User: The target is a DUF952 domain-containing protein.

Target sequence: MSARIIFHMAPAERWTMWPAHEPYVPAEFAVDGFVHCTEGEELMVRVANALYRGTPGDFVLLVIDVERLTVPVRWERPAGTPLAPLFPHIYGPINPEAIVEVRRIERDVDGAFLL

Starting minibinder: SAEELLRRFIAFMILLSRLYLRLRKAVGQDRARELVREFVASLRGELGEDLSNAVEANLDEFFREVDERHR

Co-folded model of the target and the binder:
């Protein structure tokens, strides 16, 4: 039986420095109020290149099993976007048990993400 | 194309919500909404007419949804 998988892009430096047994909190969480996630590998590629291509540095992809999360997840369209796909938003820190894989993400010379 | 316009619109609105939330924290809801409207209007040349019109048409719903989600 397949798990329901969602993805979160995290700066590699922040992830690497994060204590392994503590729930993960993205830097922007204090203001955004939820963790931005994407469902579907193809959509994740498009999000990475649309939103993060201009951001310097390396990223990792946190592969998250929704059923292992200890905080609520809501599938919501981005505000003001009536035709957008639903994106999963995690309303709290990500417990370590929910992160079932950490993938490295490569970038080309122009900064584009190779997922 | 219509698909490219939709993709740009979604990306812009996601980033705009992040800007708006930071402005709201700094200057309060009413002033932040005013600043966002002014910012969007100032970008018409850069966004082009179609994208700018789409963003402006959705700002009221944008503010309501962001503010309800981030109480």
């Amino acid at each position: 039986m397949s798990a329901r998988i969602i993805f979160h892009m995290a700066p590699a430096e922040r992830w690497t420095m994060w204590p392994a047994h503590e729930p993960y909190v993205p830097a922007e969480f204090a203001v955004d109020g939820f963790v931005h996630c994407t469902e579907g590998e193809e959509l994740m590629v498009r999000v990475a290149n649309a939103l993060y291509r201009g951001t310097p540095g390396d990223f990792v992809l946190l592969v998250i099993d929704v059923e292992r999360l200890t905080v609520p997840v809501r599938w919501e369209r981005p505000a003001g976007t009536p035709l957008a796909p639903l994106f999963p938003h995690i309303y709290g820190p990500i417990n370590p048990e929910a992160i079932v894989e950490v993938r490295r993400i490569e970038r080309d010379v122009d900064g584009a993400f190779l997922l | 194309s219509a698909e490219e316009l939709l993709r740009r619109f979604i990306a812009f609105m996601i980033l705009l919500s992040r800007l708006y939330l930071r402005l709201r924290k700094a200057v309060g809801q009413d002033r932040a909404r005013e600043l966002v409207r002014e910012f969007v209007a100032s970008l018409r040349g850069e966004l082009g007419e179609d994208l700018s019109n789409a963003v402006e048409a959705n700002l009221d719903e944008f503010f309501r949804e962001v503010d309800e989600r981030h109480r």

Model: Every verdict on binding comes from a predicted interface, so structures and outcomes alike are computed, not measured.

User: Could L21K give the binder a tighter hold on the target?

Model: No, the predicted hold stays similar. Like leucine, this helix 1 lysine rests against target Val31 and Asp32, and it adds a salt bridge to Asp32. Binder Arg18 and His70 lose contacts, which may cancel the gain. The starting design remains the template.

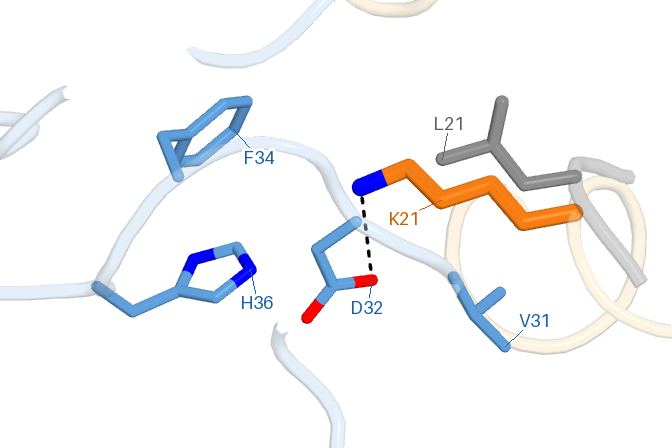
L21K, with the old side chain gray, the new one orange, and target Val31, Asp32, Phe34 and His36 blue. Throughout, dashed lines are the polar contacts of just the one model drawn; some don't hold up in repeat predictions, and the text doesn't count them.

User: What's the likely effect of E65R?

Model: Likely a large loss in binding. Binder Glu65, on helix 3, lies against target Ala79 and hydrogen-bonds to the Gly80 backbone. With arginine, the binder cannot be placed reliably, perhaps because that side chain cannot accept such a bond.

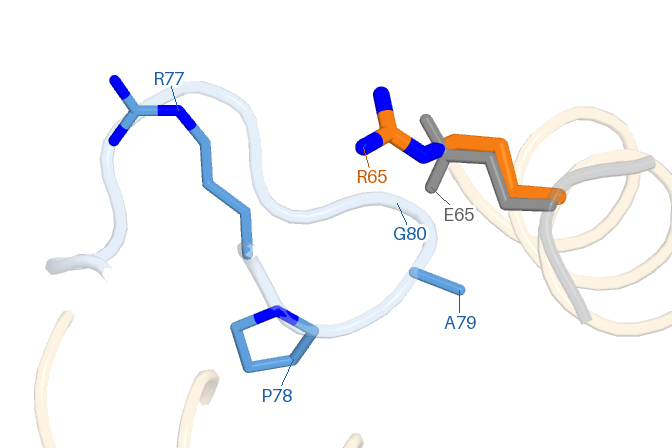
E65R with target Arg77, Pro78, Ala79 and Gly80.

User: Does R22H make the binder stick better?

Model: No, predicted binding is far worse. Arg22, on binder helix 1, contacts target Val31 and forms a salt bridge with Asp32. The mutant's position on the target is uncertain, but histidine, shorter and mostly neutral, probably cannot maintain that pairing.

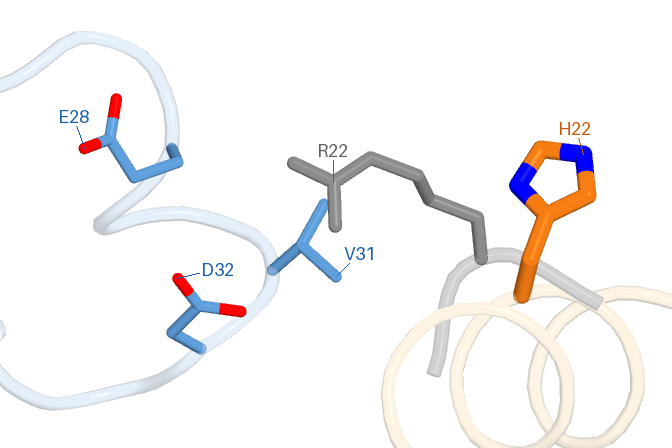
R22H with target Glu28, Val31 and Asp32.

User: Could E61R tighten the hold?

Model: Yes, a tighter hold is predicted. Glu61, on binder helix 3, has no consistent contact with the target, whereas arginine reaches target Gly80 and Pro82. Covering more of this loop seems to outweigh a weakened contact between binder Leu21 and target Asp32. This mutant becomes the template.

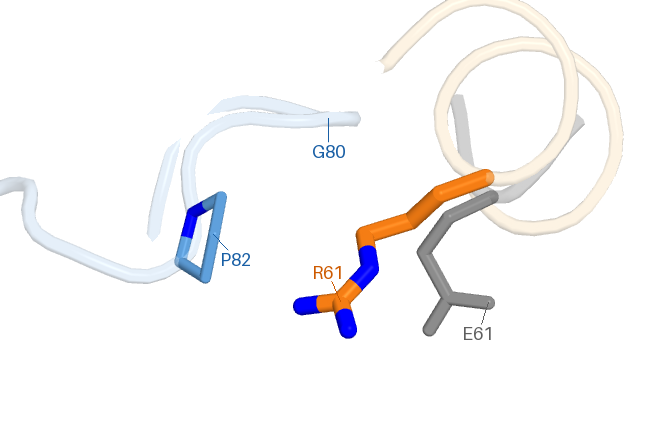
E61R with target Gly80 and Pro82.

User: What is I14Y likely to do?

Model: A large loss in binding is expected. Ile14, on binder helix 1, touches both Leu51 and Pro78 of the target. Tyrosine keeps Leu51 but trades Pro78 for His36, suggesting that its large, polar-tipped ring fits this hydrophobic spot poorly.

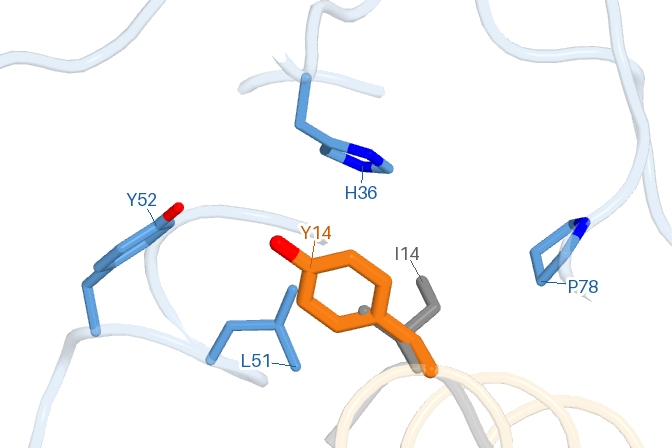
I14Y with target His36, Leu51, Tyr52 and Pro78.

User: Does M13F improve binding?

Model: No, it makes predicted binding worse. Either helix 1 side chain meets target Gly80 and Thr81. Binder Ile10 and Ala11 gain contacts, but binder Arg22 and Arg69 lose their salt bridges to target Asp32 and Glu76. The rigid ring may shift the binder at the expense of those pairs.

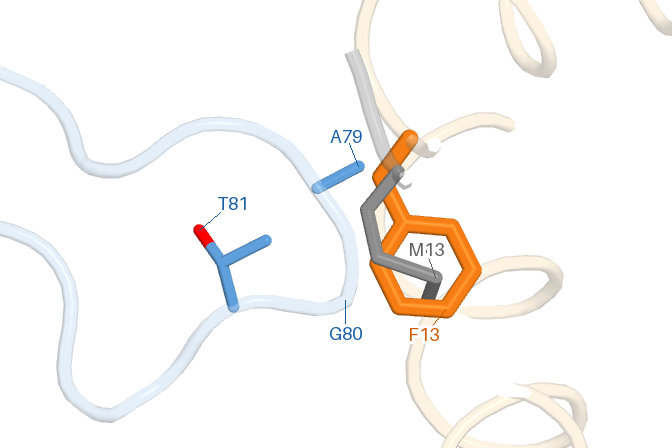
M13F with target Ala79, Gly80 and Thr81.

User: Could V66Y give a firmer grip?

Model: No, the predicted grip is much looser. Val66, on binder helix 3, only grazes target Ala79, and the mutant has no dependable modelled arrangement. There may be too little room for tyrosine, though the contacts do not establish that.

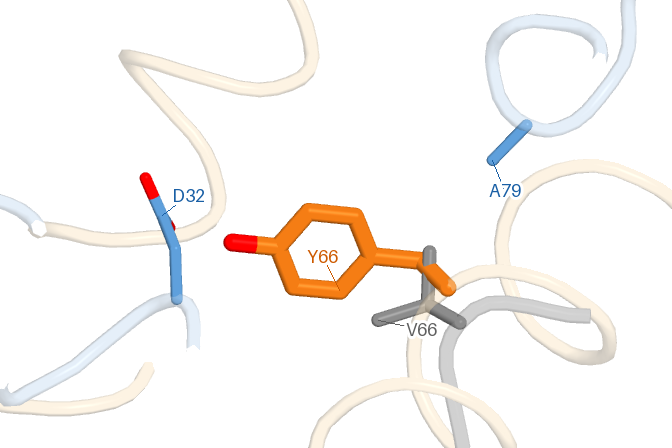
V66Y with target Asp32 and Ala79.

User: What's the likely effect of L15V?

Model: Likely a loss in binding. Leu15, on binder helix 1, sits against target Leu51, which valine hardly reaches. Both are hydrophobic, so leucine's extra length probably matters.

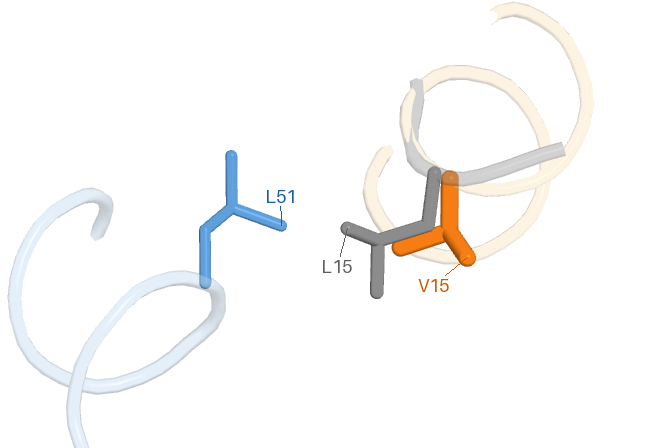
L15V with target Leu51.

User: Does K25R help the binder stick?

Model: No, computed binding is worse. Lys25, on binder helix 1, just brushes target Val31, while arginine hydrogen-bonds to the target's Ala30 backbone. Binder Ala11 and Arg18 also gain contacts, but the salt bridge from binder Arg22 to target Asp32 disappears, apparently the greater cost.

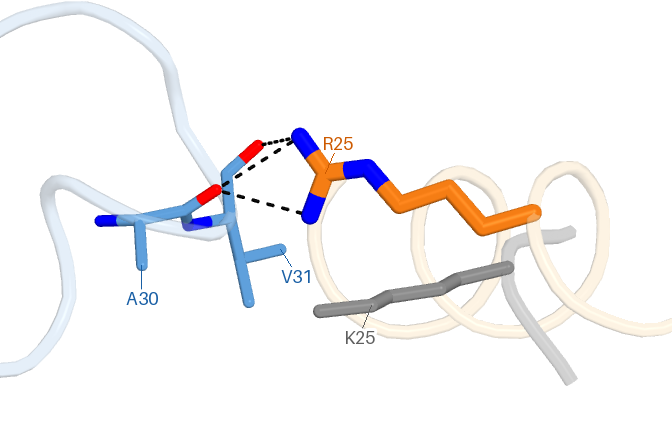
K25R with target Ala30 and Val31.

User: Could F62V strengthen the hold?

Model: No, a looser hold is predicted. Phe62, on binder helix 3, leans on target Ala79, whereas valine only skims Ala79 and Gly80. Binder Leu21 gains contact with target Val31, but binder Arg69 loses its bridge to target Glu76. The ring may help seat helix 3 along the loop.

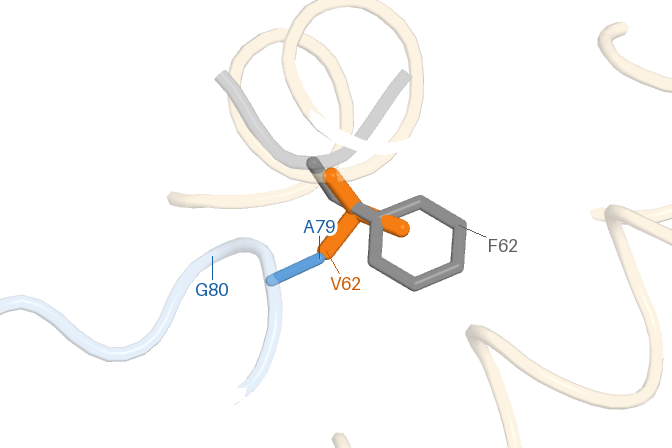
F62V with target Ala79 and Gly80.

User: What should I expect from R69V?

Model: A predicted loss in binding. Arg69, on binder helix 3, lies along target Glu76, pairs with its charge and hydrogen-bonds to the Arg77 backbone. Valine's side chain can form neither polar interaction and makes only faint contact with target Tyr91, which probably explains the loss.

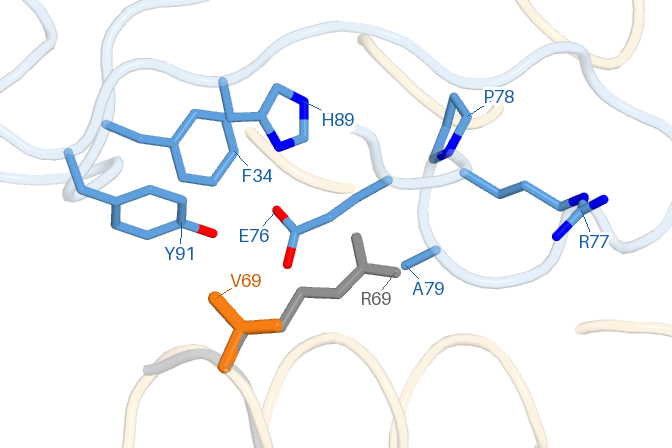
R69V with target residues including Glu76, Arg77 and Tyr91.

User: Does R22M make the binder stick better?

Model: No, modelled binding is far worse. Methionine keeps the contact with target Val31 but has no charge to pair with Asp32. Binder Ile14 and Leu15 also lose contact with target Leu51, so the disturbance seems to spread along helix 1.

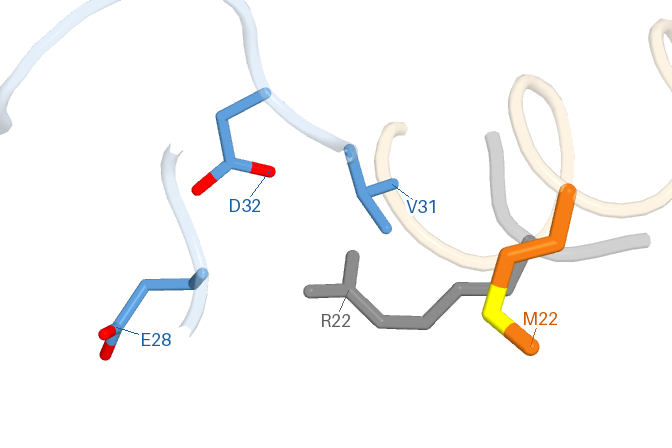
R22M with target Glu28, Val31 and Asp32.

User: Could R22L give a tighter hold?

Model: No, a far looser one is predicted. Leucine also keeps target Val31 and forfeits the Asp32 salt bridge. New contacts elsewhere, including a bridge from binder Glu3 to target Arg46, do not make up for it. Together, histidine, methionine and leucine suggest that this position needs a long, positively charged side chain.

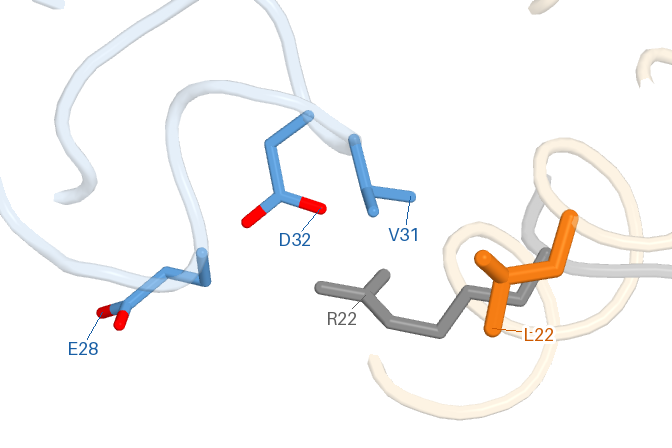
R22L with target Glu28, Val31 and Asp32.

User: What's the likely effect of L21Y?

Model: Likely a large loss in binding. In the current template, binder Leu21 lightly touches target Val31 and Asp32, while tyrosine settles against Val31 alone. That hardly explains so large a drop. Since lysine is tolerated in the starting design, the ring's bulk may be responsible.

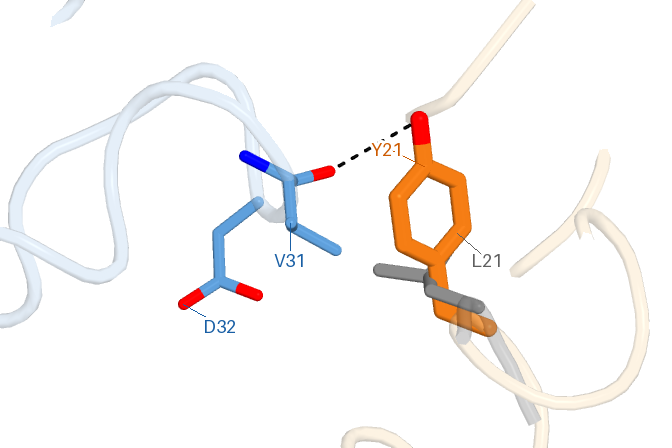
L21Y with target Val31 and Asp32.

User: Does A11I improve binding?

Model: No, predicted binding stays roughly where it was. On binder helix 1, isoleucine turns alanine's glancing contacts with target Ala50 and Leu51 into fuller ones. The site seems to have room, but filling it brings no clear benefit, and the substitution is not kept.

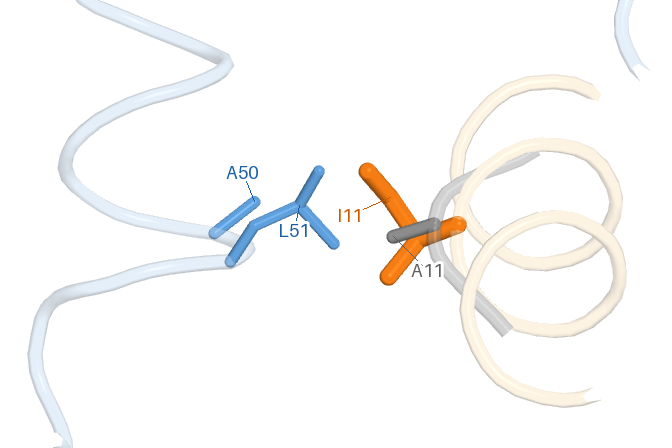
A11I with target Ala50 and Leu51.

User: Could H70Q tighten the binder's grip?

Model: Yes, the predicted grip is tighter. Near the end of binder helix 3, glutamine preserves histidine's hydrogen bond to the target's Asp32 backbone and gives up its contact with Phe34. The contacts do not explain the gain, though a more flexible side chain might make that bond with less strain. H70Q joins the template.

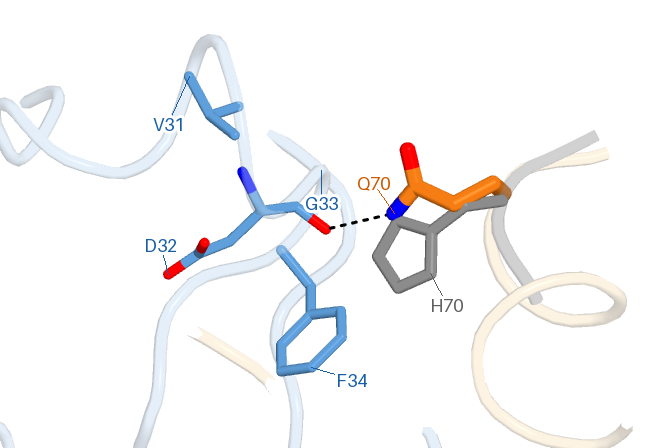
H70Q with target Val31, Asp32, Gly33 and Phe34.

User: Which design is best overall?

Model: The E61R+H70Q mutant, which has a confidently modelled interface and is predicted to bind far better than the starting design.

Final sequence: SAEELLRRFIAFMILLSRLYLRLRKAVGQDRARELVREFVASLRGELGEDLSNAVEANLDRFFREVDERQR

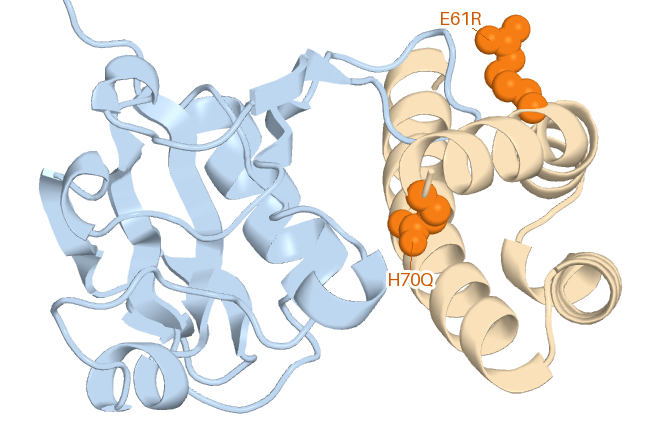
The final complex, with the target pale blue, the binder pale orange and the E61R+H70Q side chains as orange spheres.

User: What does this target want from a binder?

Model: The predictions favor hydrophobic contacts supported by salt bridges, from binder Arg22 to target Asp32 and from binder Arg69 to target Glu76. Mutants that lose either bridge fare worse, even when they add contacts elsewhere.

On helix 1, they favor aliphatic side chains with enough reach, Ile14 and Leu15, against target Leu51. Binder Phe9, Ile10 and the flexible Met13 meet the target loop from Gly80 to Ala84, though positions 9 and 10 are untested. On helix 3, they favor a long Arg61 against target Gly80 and Pro82, a large Phe62 against target Ala79, and polar Glu65 and Gln70 to hydrogen-bond with the target's backbone.

They argue against aromatic replacements at binder positions 13, 14, 21 and 66, shrinking 15, 62 or 69 to valine, placing arginine at 25 or 65, and removing the positive charge at 22.